# Fitting a nanobody to the helices of a NIPSNAP protein

How does a binder grip a surface where greasy side chains lie among charges of both signs? It must cover the hydrocarbon without stranding the charges. That is the problem on this largely helical face of a NIPSNAP family protein from Rhodobacterales.

Here is the target: MLTCIIQYQIAHHKRAQFQTYARMWGEAIPRNGAELRGYFAPHEGSATLGYGIYDIPSLAEYEAYRARLAQDPLARAAFDLARDEQLLIREDRTFLHRIDRA

And here is our starting nanobody: DVQLVESGGGSVQAGGSLRLSCAASGKSLLDFVVGWFRQAPGKEREGVAAGILYRGIAYYADSVKGRFTVSLDNAENTVYLQMNSLKPEDTALYYCAAIPPPDDDDDSGSPLNYWGQGTQVTVSS

Modelled complex:
């Protein structure tokens, strides 16, 4: 099981549009096979730092997930919304494994 | 609060047409992103179409592109899915979903988009 953490640098004055973007991914991510942990928008501190976090079984499943996203109209709408509205300055994706406490 | 009601489903011969409606109450859909989804028996729910209604832009799954069209009647607060050249593989339960615009309340804790109850489409050969 891998956890994907997407760190977003949200463009100045685009926090509102990031909400819609995040809610679109709230539908698209689970339907294409990843387990969404949540989307997180700036609240206090940084005004532009946001996160999307999901789990996926493996990098092989991640490749299959990406192929399904490419065919998903809502995912395509989200990609185009981000581009056309210039929502994001930067997007960094990191795949991690959890270190169990016990 | 927004409630969505789908209608317009039914049985039709292959090559026929149907128009599905997704009528909303509570708030205007103009500012929403609206998605159409379908689920055939024994299959996962899949995205069919999505509309960024305030931009007048729609997106379609490759399997329906050129045959299906999303539109909004703002006066009736209703989104349509026009389905032409229907095929037996289009048989499914069809759902609409509405993704709200940003809200002034700053209630970022709401996880829910709005969903209709679904309308059945059956295409026979």
């Amino acid at each position: 099981m891998l956890t994907c953490i997407i760190q977003y640098q949200i463009a100045h004055h685009k926090r509102a549009q990031f909400q819609t973007y995040a809610r679109m991914w709230g539908e698209a991510i689970p339907r294409n096979g990843a387990e969404l942990r949540g989307y997180f928008a700036p609240h206090e501190g940084s005004a532009t730092l946001g996160y999307g976090i999901y789990d996926i079984p493996s990098l092989a499943e991640y490749e299959a997930y990406r192929a399904r996203l490419a065919q998903d109209p809502l995912a395509r709408a989200a990609f185009d919304l981000a581009r056309d509205e210039q929502l994001l300055i930067r997007e960094d994706r990191t795949f991690l494994h959890r270190i169990d406490r016990a | 609060d927004v409630q969505l009601v789908e209608s317009g489903g039914g049985s039709v011969q292959a090559g026929g047409s149907l128009r599905l409606s997704c009528a909303a109450s509570g708030k205007s859909l103009l500012d929403f992103v609206v998605g159409w989804f379908r689920q055939a028996p024994g299959k996962e729910r899949e995205g069919v179409a999505a509309g960024i209604l305030y931009r007048g832009i729609a997106y379609y799954a490759d399997s329906v592109k050129g045959r299906f069209t999303v539109s909004l009647d703002n006066a009736e607060n209703t989104v349509y899915l026009q389905m032409n050249s229907l095929k037996p593989e289009d048989t499914a339960l069809y759902y609409c979903a509405a993704i709200p615009p940003p809200d002034d309340d700053d209630d970022s804790g709401s996880p829910l988009n709005y969903w209709g109850q679904g309308t059945q489409v059956t295409v026979s050969s």

Every structure and binding effect you will meet is computed, and none is measured. Numbering runs sequentially along each chain, without an antibody scheme. Changes are always in the binder, and each mutant is compared with the reference, the best design so far.

## 1. P102L and P111A

We begin in CDR3, where Pro102 rests on target Ala16 and Pro111 has no steady partner. Modeling suggests that these changes cost much affinity. No reliable pose emerges, perhaps because removing two prolines loosens the loop.

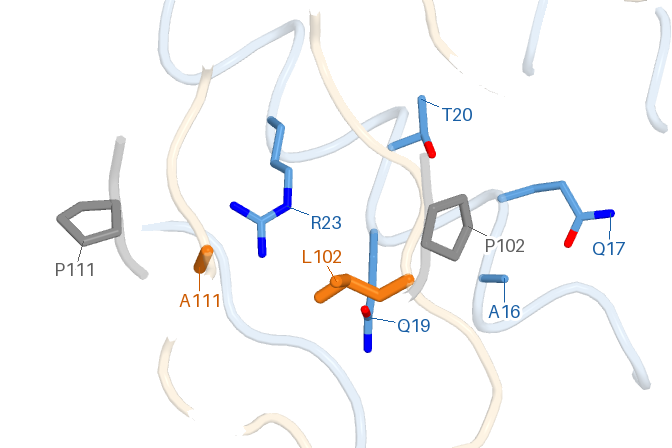
P102L and P111A near target Ala16, Gln19 and Arg23, with old side chains gray, new ones orange and target residues blue. Throughout, dashed lines are the polar contacts of just the one model drawn; the discussion ignores those that don't recur across predictions.

## 2. D103E and P111A

Asp103, also in CDR3, grazes target Gln19, while Pro111 is unengaged. The predicted consequence is preserved binding. Glu103 brushes target Ala16 and Ala111 brushes Arg23, contacts probably too light to matter.

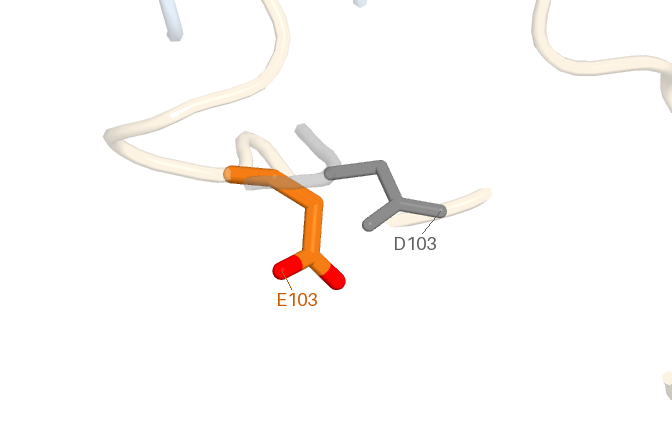
D103E, with no target residue close enough to draw.

## 3. P100D and S110N

CDR3's Pro100 lies against target Arg23, which Ser110 just reaches. With both changed, the target is predicted to be engaged far worse. No dependable pose remains; an acid near arginine may not compensate for losing proline's shape.

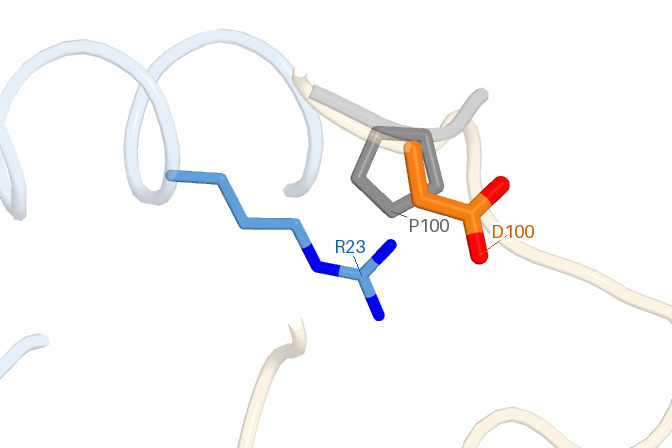
P100D beside target Arg23.

## 4. P102L, D103E and P111A

Again, Pro102 meets target Ala16, Asp103 skims Gln19, and Pro111 lacks a partner. Engineered into the reference, these changes greatly loosen predicted binding, leaving no credible pose. Only P102L separates this from mutant 2, so it is responsible in this setting.

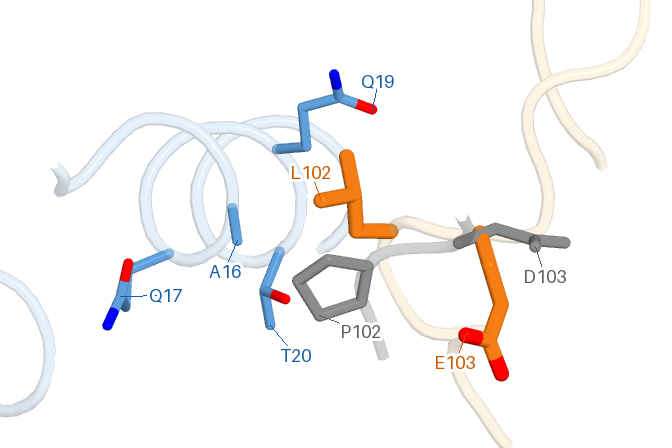
P102L and D103E near target Ala16, Gln17, Gln19 and Thr20.

## 5. Y59H and I99T

CDR2's Tyr59 covers target Pro73, Arg76 and Ala77 and hydrogen-bonds to Asp80. CDR3's Ile99 contacts target Arg23, Met24 and Leu74. Modeling suggests a large loss of affinity. The pose becomes uncertain, plausibly because both replacements are smaller and less hydrophobic.

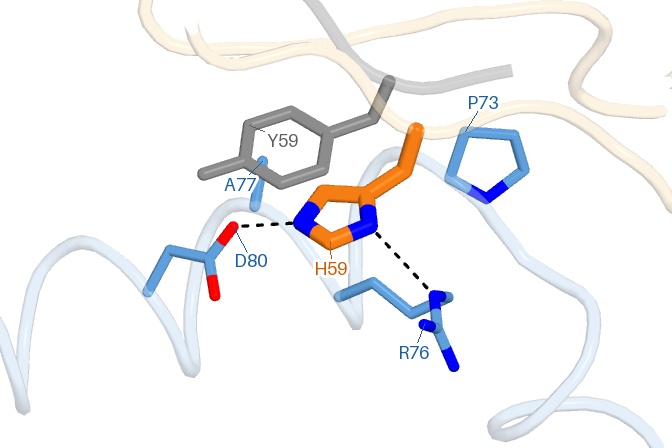
Y59H beside target Pro73, Arg76, Ala77 and Asp80.

## 6. P101L, P102L and P111A

Pro101 grazes target Thr20, Pro102 sits on Ala16, and Pro111 is unpartnered. The predicted consequence is strengthened binding, and this becomes the reference.

Leu101 brushes target Thr20 and Leu81. Leu102 packs against Ala16 and Gln19, and the backbones of Leu102 and Ala111 hydrogen-bond to target Thr20 and Arg23, respectively. Only P101L distinguishes this from mutant 1. Perhaps replacing both neighboring prolines lets the loop settle differently.

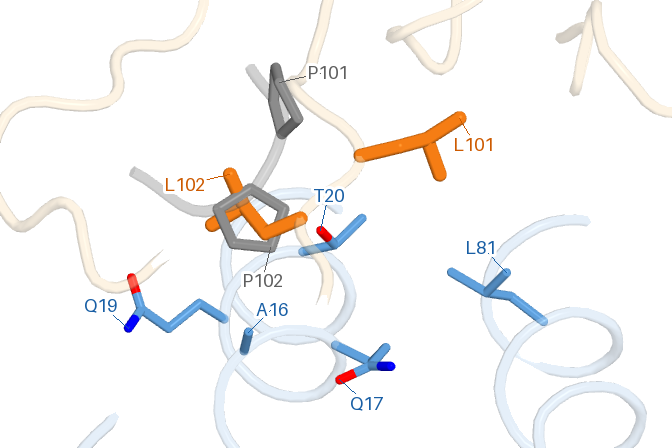
P101L and P102L near target Ala16, Gln19, Thr20 and Leu81.

## 7. L102Y and S108Y

Leu102 covers target Ala16 and Gln19, while CDR3's Ser108 skims Gln19 and Arg23. With two tyrosines in place, predicted engagement is far worse. Tyr102 keeps Ala16, but Tyr108 takes over Gln19, and framework Trp115 leaves target Arg31. The bulky rings may displace the binder.

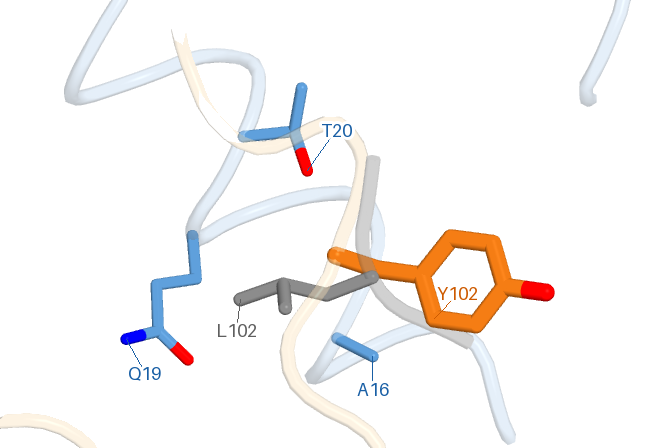
L102Y beside target Ala16, Gln19 and Thr20.

## 8. L102P, D103E and S108D

Leu102 and Ser108 start as just described, and Asp103 grazes target Ala16 and Gln17. Introduced together, the changes loosen predicted binding. Asp108 hydrogen-bonds to target Gln19, but Glu103 loses contact and Pro102 retains only Ala16. The backbone bond to Thr20 disappears, possibly because proline has no amide hydrogen.

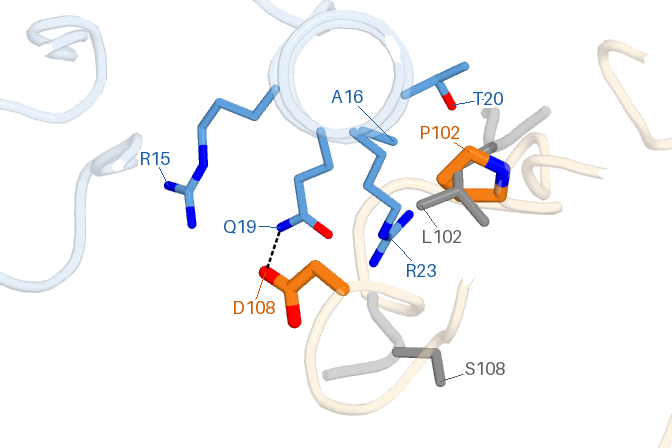
L102P and S108D near target Ala16, Gln19, Thr20 and Arg23.

## 9. Y54K and D103E

CDR2's Tyr54 hydrogen-bonds to target Glu85, and Asp103 brushes Ala16 and Gln17. Modeling suggests a gain in affinity, so both changes enter the reference. Yet Lys54 finds no steady partner and Glu103 touches what aspartate did. The contacts do not explain this one.

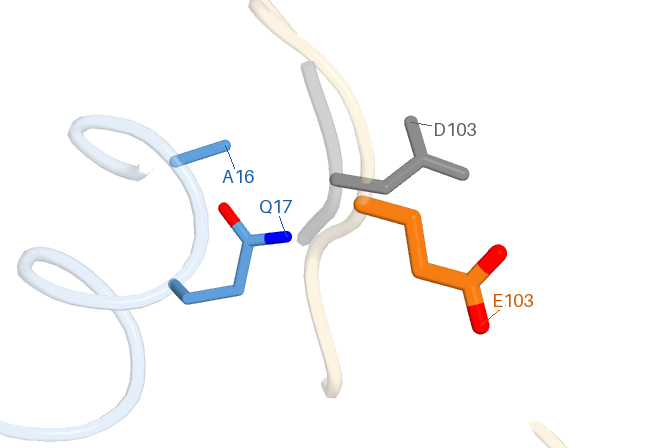
D103E beside target Ala16 and Gln17.

## 10. I52P and L102Q

CDR2's Ile52 just reaches target Ala77, while Leu102 covers Ala16 and Gln19. The predicted consequence is much weaker binding. Pro52 loses contact, Gln102 keeps only the backbone bond to target Thr20, and Trp115 releases Glu27 and Arg31. Lost packing probably contributes, though proline may also distort CDR2.

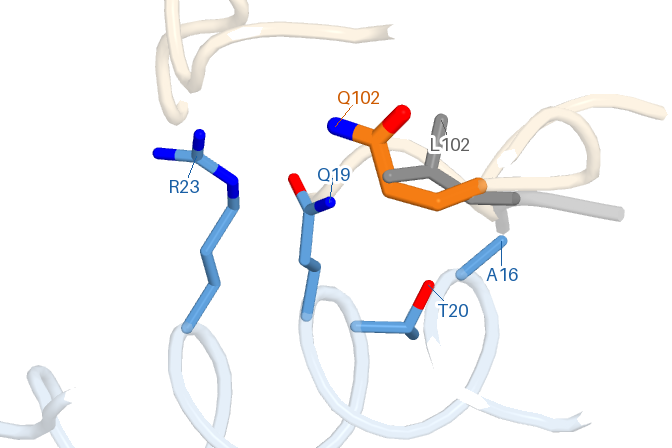
L102Q near target Ala16, Gln19, Thr20 and Arg23.

## 11. L101W and N113Y

Leu101 brushes target Thr20 and Leu81, and CDR3's Asn113 hydrogen-bonds to Glu27. With these aromatics installed, the modeled target is engaged far worse. Trp101 spreads across target Gln17, Thr20, Leu81 and Glu85, and Tyr113 lies on Arg23 and Glu27. But hydrogen bonds to Glu27 vanish, and Ile99 leaves target Met24 and Leu74. Extra bulk seems to disrupt the existing fit.

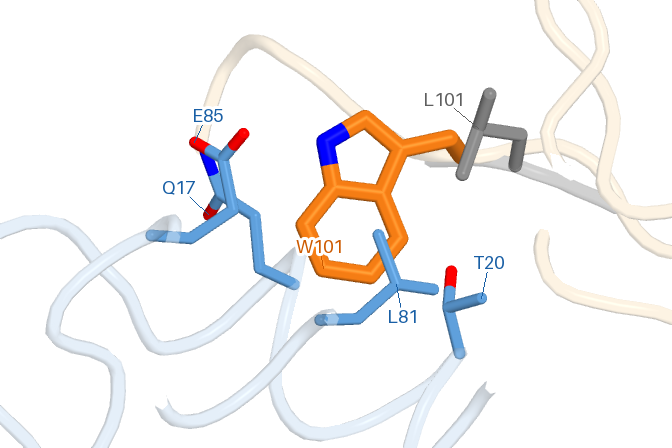
L101W among target Gln17, Thr20, Leu81 and Glu85.

## 12. V33S, I52Q and I99E

CDR1's Val33 sits on target Met24, Ile52 grazes Ala77, and Ile99 contacts Arg23, Met24 and Leu74. Built into the reference, these changes sharply loosen predicted binding. No trustworthy pose survives, likely because polar groups suit this greasy patch poorly.

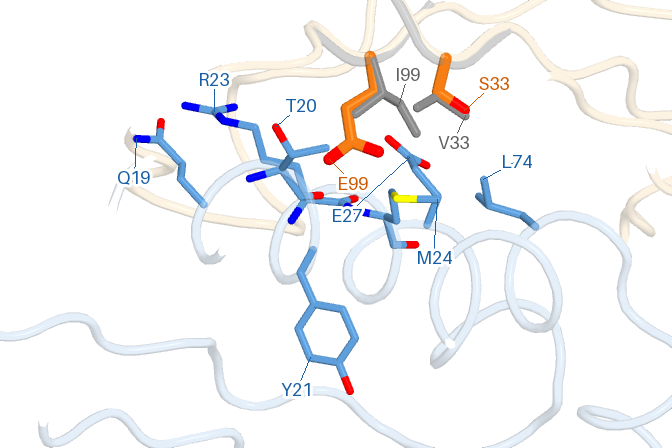
V33S and I99E, laid onto the reference pose, near target Arg23, Met24 and Leu74.

## 13. L112D and N113T

CDR3's Leu112 skims target Arg23, and Asn113 hydrogen-bonds to Glu27. Modeling suggests that the binder gains affinity, and we carry both changes forward. Asp112 forms a salt bridge with Arg23, while Thr113 keeps the Glu27 bond and adds packing. These plausibly outweigh Trp115 losing Glu27 and Ile99 losing Leu74, though neither change is tested alone.

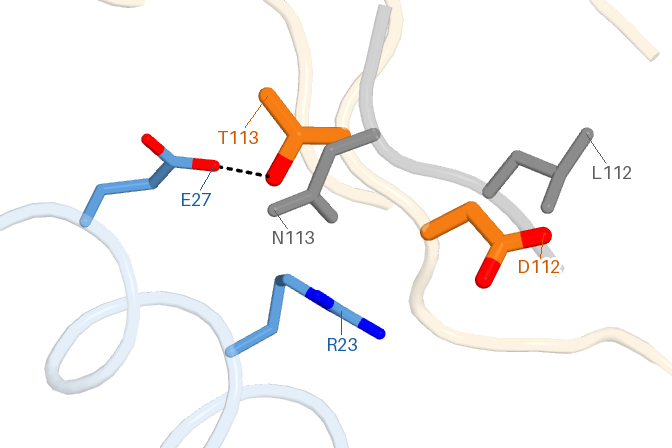
L112D and N113T beside target Arg23 and Glu27.

## 14. F32L and L53F

Neither Phe32 in CDR1 nor Leu53 in CDR2 steadily touches the target. The predicted consequence is essentially unchanged binding, so the reference stays. Both replacements also remain off the interface, which probably explains the tolerance.

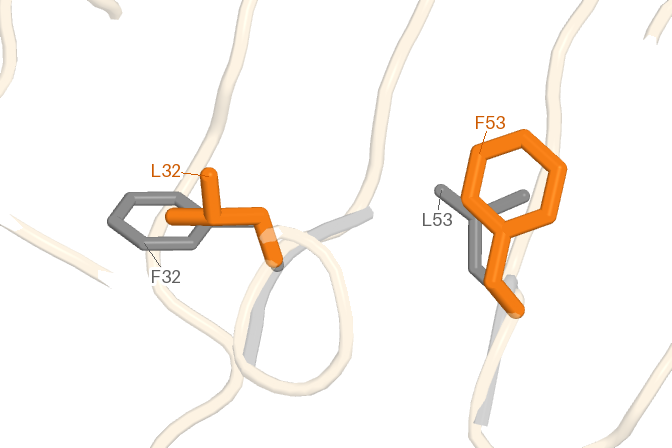
F32L and L53F, with no target residue near enough to draw.

## 15. L102S and D105S

Leu102 covers target Ala16 and Gln19. CDR3's Asp105 touches target His13, hydrogen-bonds to the backbone of Arg15 and Ala16, and salt-bridges Arg15. With serines at both positions, predicted engagement is far worse. Ser102 keeps only its backbone bond, Ser105 detaches, and Ala111 and Asp112 lose their hold on target Arg23. The loop appears to have lost its anchors.

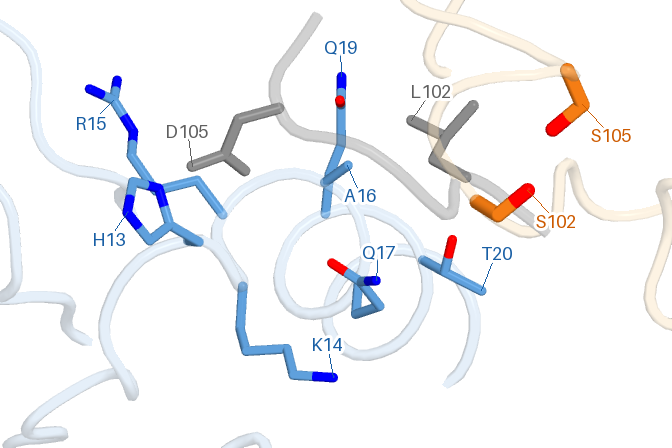
L102S and D105S near target His13, Arg15, Ala16 and Gln19.

## 16. L53F and D104N

Leu53 has no steady partner, and CDR3's Asp104 grazes target Ala16 and Gln17. Engineered into the reference, the pair preserves predicted binding and is not kept. Phe53 stays clear and Asn104 still brushes Ala16, suggesting that this charge matters little.

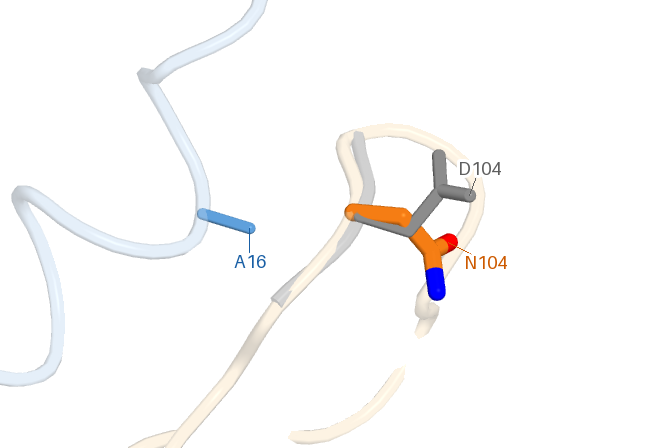
D104N beside target Ala16.

## 17. P100Y and L101F

Pro100 now hydrogen-bonds through its backbone to target Thr20, and Leu101 rests on Leu81. Modeling suggests that these changes lose affinity. Both contacts persist, but CDR2's Arg55 loses its salt bridge to target Asp84 and its packing against Glu85. The larger rings may nudge CDR2 aside.

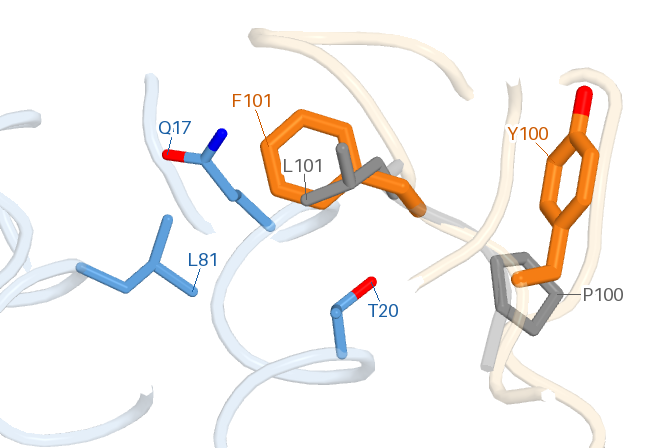
P100Y and L101F near target Gln17, Thr20 and Leu81.

## What this target wants

The best design is mutant 13, predicted to bind far better than the start, with a confidently modeled interface. It carries Y54K, P101L, P102L, D103E, P111A, L112D and N113T.

Its sequence is: DVQLVESGGGSVQAGGSLRLSCAASGKSLLDFVVGWFRQAPGKEREGVAAGILKRGIAYYADSVKGRFTVSLDNAENTVYLQMNSLKPEDTALYYCAAIPLLEDDDDSGSADTYWGQGTQVTVSS

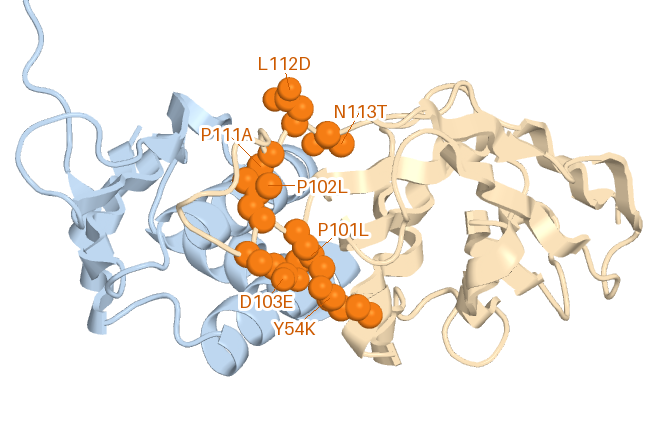
The final complex, with the target pale blue, the binder pale orange and changed side chains as orange spheres.

The predictions favor aliphatic binder side chains at the center: Val33 and Ile99 on target Met24, Leu101 on Leu81, and Leu102 on Ala16 and Gln19. They favor keeping the binder's aromatics, with Tyr59 across target Pro73 to Asp80, and Phe37 and Trp115 on Arg31.

Around these, the models favor matched charges: binder Asp105 with target Arg15, Asp112 with Arg23, and Arg55 with Asp84 and Glu85. Binder position 113 suits a small hydrogen-bonding side chain for target Glu27, and the CDR3 backbone should stay able to bond with Thr20 and Arg23.

They argue against polar replacements at binder positions 33, 99 and 102, added aromatic bulk along CDR3, and replacing Pro102 while Pro101 remains. Since the changes come in groups, most of these preferences remain inferences.